The surface covered by this nanobody is a mostly helical patch of an acyl carrier protein from an Alphaproteobacteria bacterium, where nonpolar side chains lie beside acidic ones.

Target sequence: MAGRTSAEHVSNDEESCLPPARVTEADIRDWCIAYLQKTVDNPSIAIGPEANFAELGLDSATSAYFIVELEEWLDAELRPELVFEYPTISALAHFIAHAEGGIPDAGSG

Starting nanobody: DVQLVESGGGLVQPGGSLRLSCAASESIANIRRMAWYRQGPGEQRELVAVIMEDGLQAYADSVKGRFTISRDNAKNMVYLLMSNLRPEDTAVYYCNRRRSGPWGQGTQVTVSS

Folding the sequences together gives this model.
């Protein structure tokens, strides 16, 4: 069901002063989309939350590189296999957001 | 914590080769990921290559086809073989498990004619 993949930036409303207290599932999703758009040389492939990593051209090697960059942004530890266990951006973001100790609070320091 | 000591850097001409070494103070056999990072003058530290415990390797686009990461678990060593070096590869190279861990002193690679 891909019915709400576009234009529903409800959280993108004028809440640019969002507290940085905690990285949310939506934050992780948005980061992944932005990162992959910069990484994919030809973004003619639509990159949205249901995008499949393999269809974006990620193989085992580039998935490992992606995961390392993501964990560095989160200041967390992630296994590269997560890209295959959770093969869409939304599935990966959901898993990470619900993983204990995987989402740092703002001001941790 | 595993201490990591980088070596093997130096001054090379464009097109040249170097092999960097990373000596670990403890066994790396159970460490899921080892990586090389680099930091050029005035730049942020960037990931260059990563090798997983199962041998899977991954590289930044800028070094694909020119650099090879490897690990020798029996010797507690990680290597970075750099070929066809370019001036933009000039940087201090660091070995680490992840960016947030403690950093060693690194090893300087300078590519210049």
């Amino acid at each position: 069901m891909a019915g709400r993949t576009s234009a529903e930036h409800v959280s993108n409303d004028e809440e640019s002063c969002l507290p940085p207290a905690r990285v949310t599932e939506a934050d992780i999703r948005d980061w992944c989309i932005a990162y992959l758009q910069k990484t994919v040389d030809n973004p003619s492939i639509a990159i949205g939350p249901e995008a499949n990593f393999a269809e974006l051209g990620l193989d085992s090697a580039t998935s490992a590189y992606f995961i390392v960059e993501l964990e560095e942004w989160l200041d967390a530890e992630l296994r590269p296999e997560l890209v295959f266990e959770y093969p869409t951006i939304s599935a990966l973001a959901h898993f990470i957001a619900h993983a204990e100790g995987g989402i740092p609070d703002a001001g941790s320091g | 914590d595993v201490q990591l000591v980088e070596s093997g850097g130096g001054l090379v001409q464009p097109g040249g080769s170097l092999r960097l070494s990373c000596a670990a103070s403890e066994s790396i056999a159970n460490i899921r990921r080892m990586a090389w990072y680099r930091q050029g003058p005035g730049e942020q530290r960037e990931l260059v290559a990563v090798i997983m415990e199962d041998g899977l390797q991954a590289y930044a686009d800028s070094v694909k086809g020119r650099f090879t990461i490897s690990r020798d678990n029996a010797k507690n060593m990680v290597y970075l073989l750099m070929s066809n070096l370019r001036p933009e590869d000039t940087a201090v190279y660091y070995c680490n498990r992840r960016r947030s861990g403690p950093w060693g002193q690194g090893t300087q690679v300078t590519v210049s004619s």

All structures here are computed, and every gain, loss or unchanged result is likewise an estimate rather than a measurement. Numbering runs sequentially along each chain, not by an antibody scheme, and residues belong to the nanobody unless assigned to the target. Each candidate is built from and compared with the baseline, the best design so far.

What happens when Arg98, in the CDR3 loop, changes to Ser?

Prediction: The candidate is predicted to bind worse. Arg98 forms a salt bridge with target Glu77 and a hydrogen bond to the backbone of target Ala76. With Ser, no reliable complex emerges, suggesting that the starting design depends on those links.

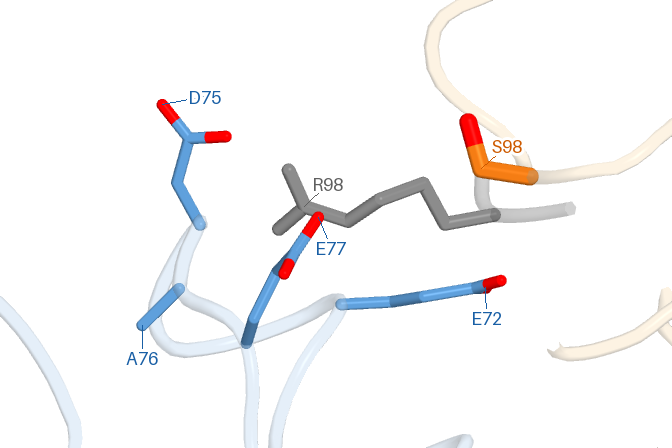
Arg98 (old side chain, gray) to Ser (new, orange), with target Glu72, Asp75, Ala76 and Glu77 in blue. These views use one predicted model apiece and draw its polar contacts as dashes; a bond that most other predictions lack is treated as absent in the text.

What follows from changing Met52 to Phe and Tyr59 to Trp in CDR2?

Prediction: This pair is predicted to bind better and becomes the baseline. Phe52 keeps methionine's contact with target Pro80 and adds target Val68, while Trp59 rests on target Ala61 where Tyr only grazed target Tyr65. Elsewhere, Arg32 gains a salt bridge to target Glu77, though Leu56 and Ala58 lose some packing. The larger side chains may cover the nonpolar surface more fully, but neither can be credited alone.

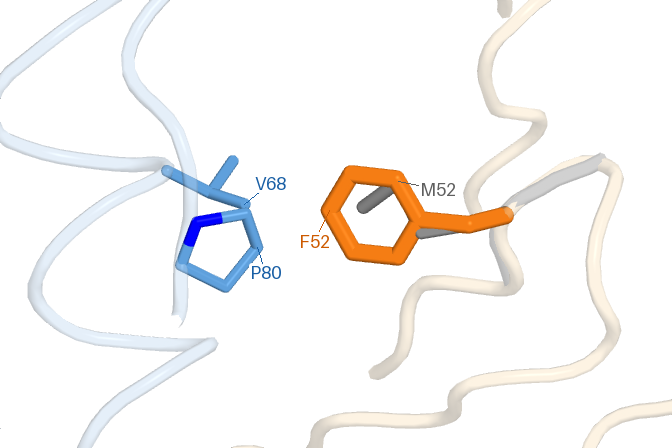
Met52 to Phe beside target Val68 and Pro80, with the old binder overlaid on the new pose.

How does the design respond to Arg33 to His in CDR1, together with Phe52 to Tyr?

Prediction: It is predicted to bind worse, so the baseline stays. Arg33 forms salt bridges with target Glu71 and Glu72, whereas the shorter, mostly neutral His scarcely reaches the former. Tyr52 retains the contacts of Phe. Lost charge pairing is a plausible cause, although either substitution could contribute.

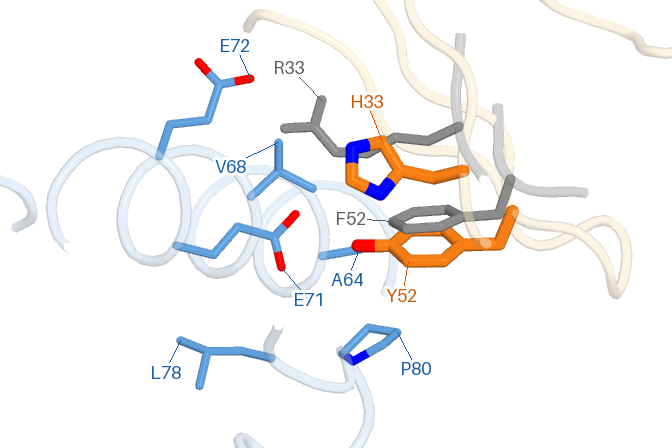
Arg33 to His and Phe52 to Tyr near target Val68, Glu71, Glu72 and Pro80.

What about Arg32 to Tyr, Gln57 to Arg and Arg98 to Gly, one in each CDR?

Prediction: The candidate is predicted to bind far worse and is dropped. In the baseline, Arg32 pairs with target Glu71 and Glu77, while Gln57 and, by now, Arg98 only brush the surface. Removing the charge at 32 is thus a likely factor, but the candidate cannot be placed reliably enough to tell.

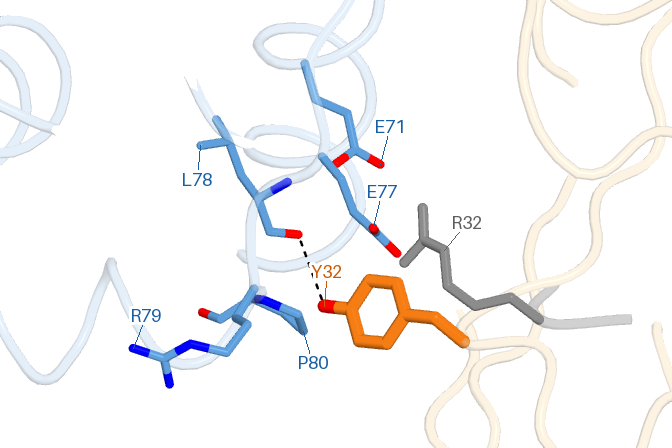
Arg32 to Tyr, with target Glu71, Glu77, Leu78, Arg79 and Pro80.

How does a candidate with Arg33 to Ile, Leu56 to Ile and Arg99 to Thr fare?

Prediction: It is predicted to bind far worse, with no dependable pose, and is discarded. Between them, Arg33 and CDR3's Arg99 form salt bridges with target Glu69, Glu71 and Glu72, which neither replacement can do. Branching nearer the backbone might also disturb the fit of CDR2 position 56 against target Pro80.

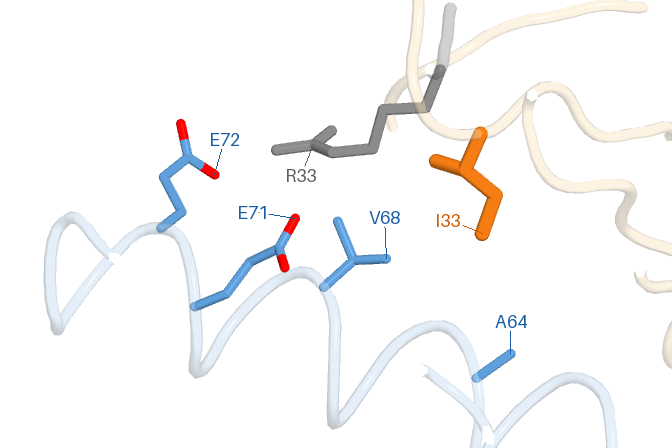
Arg33 to Ile, with target Ala64, Val68, Glu71 and Glu72.

What does Phe52 to Tyr do on its own?

Prediction: The Tyr version is predicted to bind worse, so Phe stays. Both rings lie against target Val68 and Pro80, so the contacts do not explain the difference. Possibly the added hydroxyl is costly to bury in this nonpolar spot.

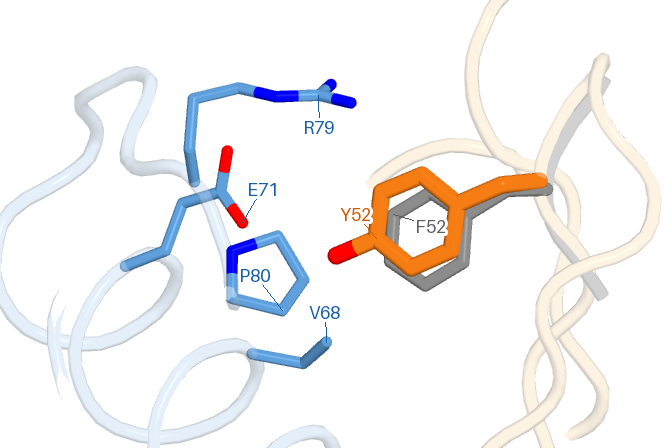
Phe52 to Tyr, with target Val68, Glu71, Arg79 and Pro80.

What is the effect of Arg33 to Lys alone?

Prediction: With Lys, the nanobody is predicted to bind better, and this becomes the baseline. The salt bridges to target Glu71 and Glu72 persist, as does contact with target Val68, while packing moves from the second glutamate to the first. Lysine's smaller charged tip may fit this site more comfortably.

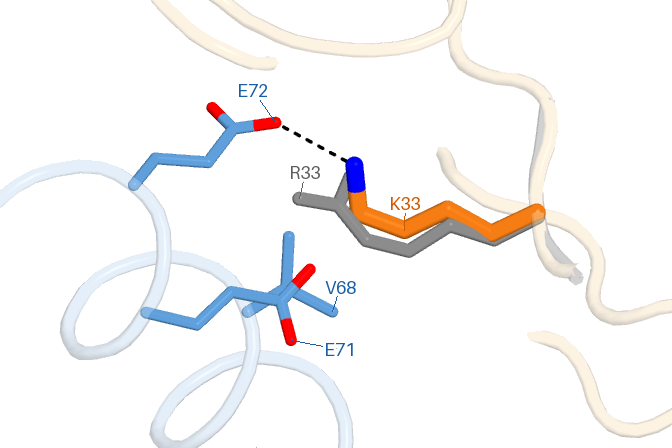
Arg33 to Lys beside target Val68, Glu71 and Glu72, with the old binder overlaid on the new pose.

What comes of Asn30 to Leu in CDR1 with Gln57 to Glu in CDR2?

Prediction: Binding is predicted to be about the same, and neither substitution is kept. Position 30 has no lasting contact in either form, and both Gln57 and Glu57 merely skim target Ala61, probably leaving their chemistry little to act on.

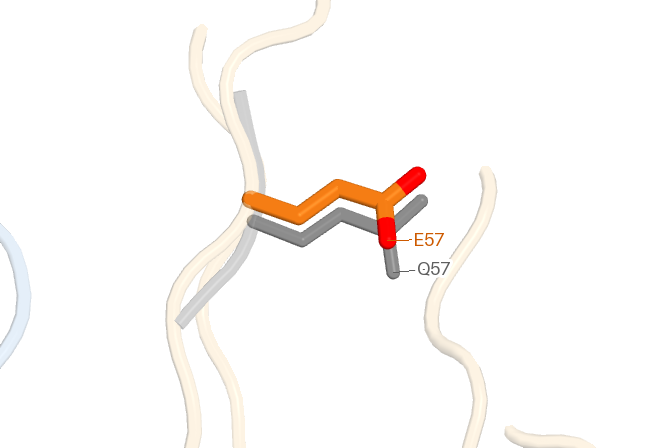
Gln57 to Glu, with no target residue close enough to draw.

What if Phe52 to Leu is combined with Arg97 to His and Gly101 to Ser in CDR3?

Prediction: This combination is predicted to bind far worse and is set aside. Leu52 still meets target Pro80 but loses target Val68, and Arg32 stops packing against target Glu77. His97 gives up a faint contact with target Glu72, while position 101 stays out of contact. Poorer nonpolar coverage may account for part of the loss.

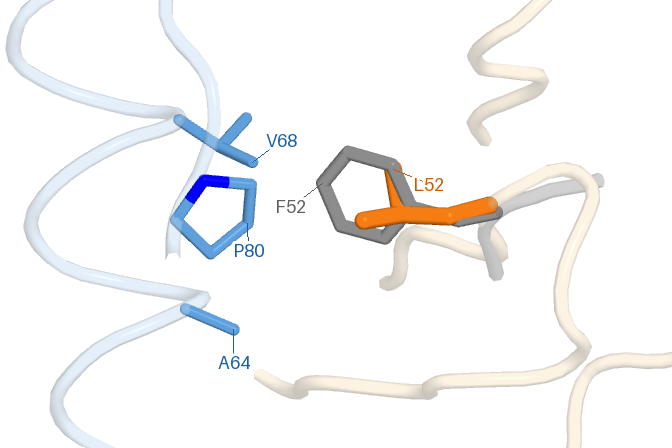
Phe52 to Leu, with target Ala64, Val68 and Pro80.

How does Gln57 to Met compare with the baseline?

Prediction: Predicted binding is essentially unchanged, and Gln remains. Met makes the same glancing contact with target Ala61, so its greater hydrophobicity apparently finds no use.

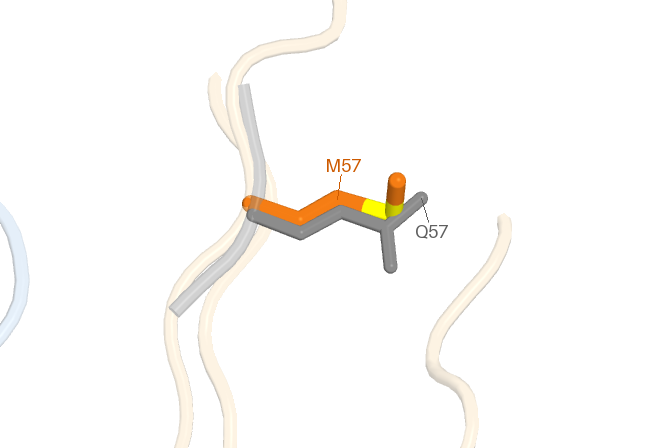
Gln57 to Met, with no target residue near enough to show.

What results from Leu56 to Trp and Ala58 to Phe in CDR2?

Prediction: The candidate is predicted to bind far worse and is not kept. Leu56 sits against target Ala64 and Pro80, and Ala58 against target Ala64 and Tyr65. With both enlarged, no convincing pose is found, which suggests too little room for one or both rings.

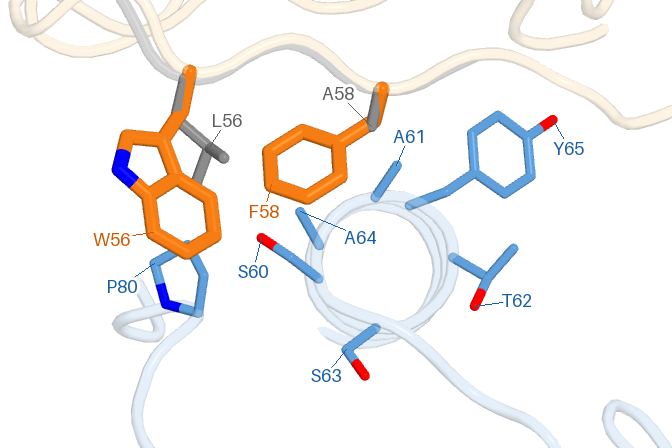
Leu56 to Trp and Ala58 to Phe, overlaid on the earlier pose near target Ala61, Ala64, Tyr65 and Pro80.

What happens with Arg32 to Lys, Lys33 to Arg and Arg98 to Lys?

Prediction: Although charge is conserved, the nanobody is predicted to bind far worse, and the baseline stands. Arg32 bridges target Glu71 and Glu77 and hydrogen-bonds to the backbone of target Leu78, but Lys32 only grazes target Glu77. Arginine's broad, branched tip may be needed for that network. Arg33 keeps its salt bridges but reverses an earlier gain, and position 98 stays marginal.

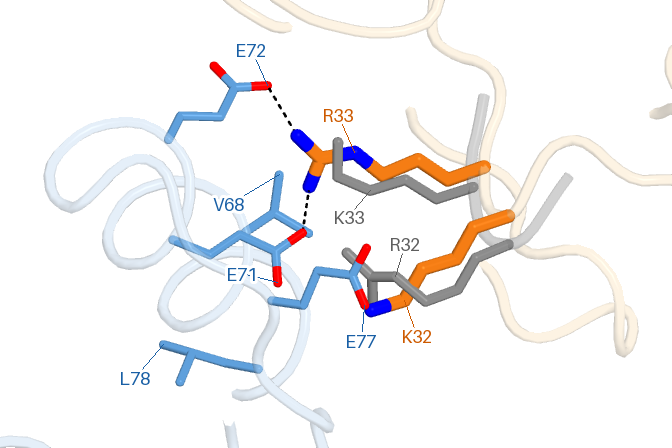
Arg32 to Lys and Lys33 to Arg, with target Val68, Glu71, Glu72, Glu77 and Leu78.

How do Phe52 to Tyr, Arg98 to Tyr and Ser100 to His work out together?

Prediction: This candidate is predicted to bind far worse and is dropped. The pose shifts, and Tyr98 gains packing and hydrogen bonds with target Val68 and Glu72. However, position 52 and Lys33 lose target Val68, Lys33 and framework Tyr37 lose their polar links to target Glu72, and His100 finds no steady partner. The new contacts seem to come at the expense of more useful ones.

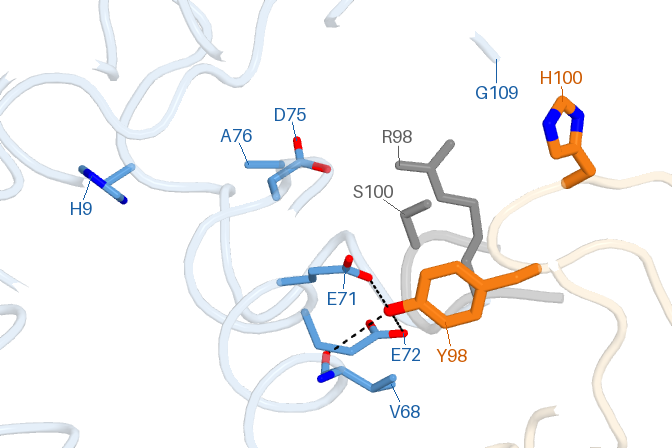
Arg98 to Tyr and Ser100 to His near target Val68, Glu71, Glu72 and Asp75.

What follows from Glu53 to Gln, Arg98 to Ser and Ser100 to Asn?

Prediction: The nanobody is predicted to bind better, and all three substitutions enter the baseline. Where Ser100 only brushed target Asp75, Asn packs against it and hydrogen-bonds both to it and to the backbone of target Glu72. Position 53 in CDR2 makes no steady contact, though removing its negative charge may suit an acidic target. Ser98, unfavorable at the start, is perhaps tolerated because Arg98 no longer holds target Glu77. The individual contributions are not separated.

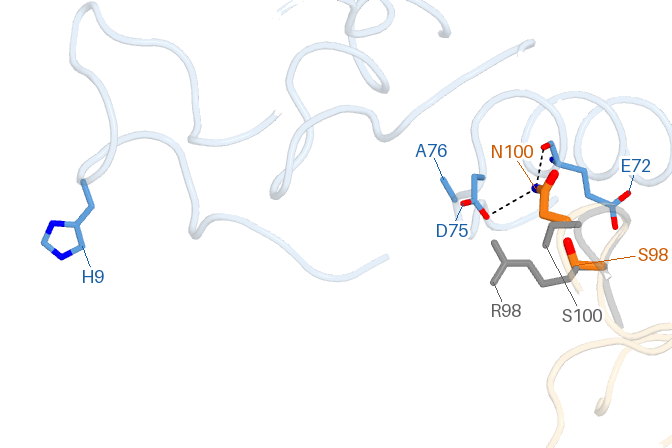
Arg98 to Ser and Ser100 to Asn, with target His9, Glu72, Asp75 and Ala76.

What is the effect of Phe52 to Met, Trp59 to Tyr and Ser98 to Arg?

Prediction: With these starting residues restored, the candidate is predicted to bind far worse, so the baseline holds. Met52 loses target Val68 and hardly reaches target Pro80, while Tyr59 leaves target Ala61. Arg98 does not recover its original salt bridge, and Asn100 loses its bond to the backbone of target Glu72. This is consistent with the Phe and Trp pair being valuable.

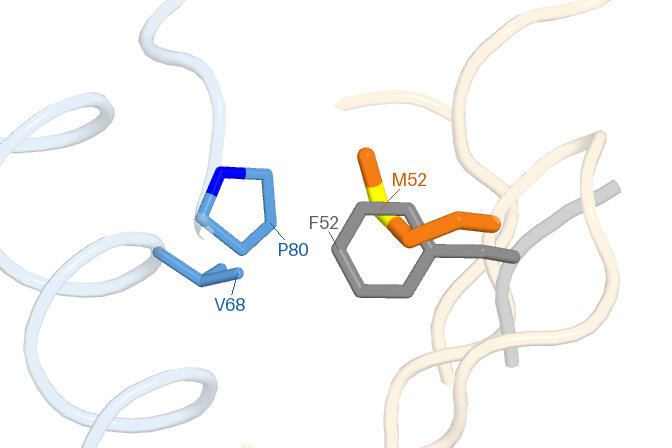
Phe52 to Met, with target Val68 and Pro80.

What does Gln57 to Val do?

Prediction: The candidate is predicted to bind about as well as the baseline, which is retained. Like Gln, Glu and Met, Val only skims target Ala61, suggesting that this position matters little.

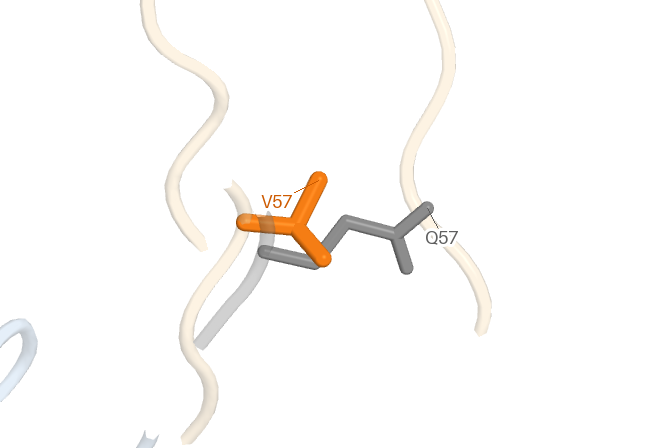
Gln57 to Val, with no target residue within drawing range.

The best design overall carries Arg33 to Lys, Met52 to Phe, Glu53 to Gln, Tyr59 to Trp, Arg98 to Ser and Ser100 to Asn. It is predicted to bind far better than the starting nanobody, and its interface is modelled with confidence.

Final nanobody: DVQLVESGGGLVQPGGSLRLSCAASESIANIRKMAWYRQGPGEQRELVAVIFQDGLQAWADSVKGRFTISRDNAKNMVYLLMSNLRPEDTAVYYCNRSRNGPWGQGTQVTVSS

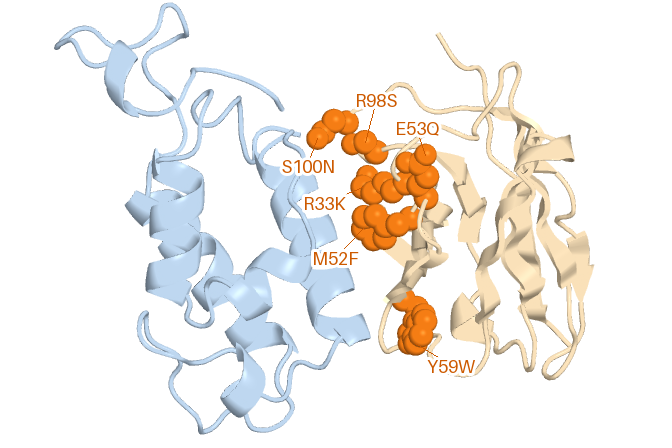
The final complex, with the target pale blue, the binder pale orange and side chains that differ from the start as orange spheres.

Against this target, the predictions favor positive side chains facing the glutamates: Arg32 for target Glu71 and Glu77, Lys33 for target Glu71 and Glu72, and Arg99 for target Glu69 and Glu72. Tyr37 and Asn100 add hydrogen bonds around target Glu72 and Asp75. On the nonpolar part, they favor Phe52 across target Val68 and Pro80, together with Trp59 on target Ala61, while Leu47, Val50, Leu56, Ala58 and Ala60 cover the helix around target Ala64, Tyr65 and Val68.

The predictions argue against removing those positive charges, treating Arg and Lys as interchangeable, adding a hydroxyl to Phe52, or placing large rings at both 56 and 58. Leu or Met at 52 and Tyr at 98 also look unfavorable, though that evidence comes only from combined substitutions.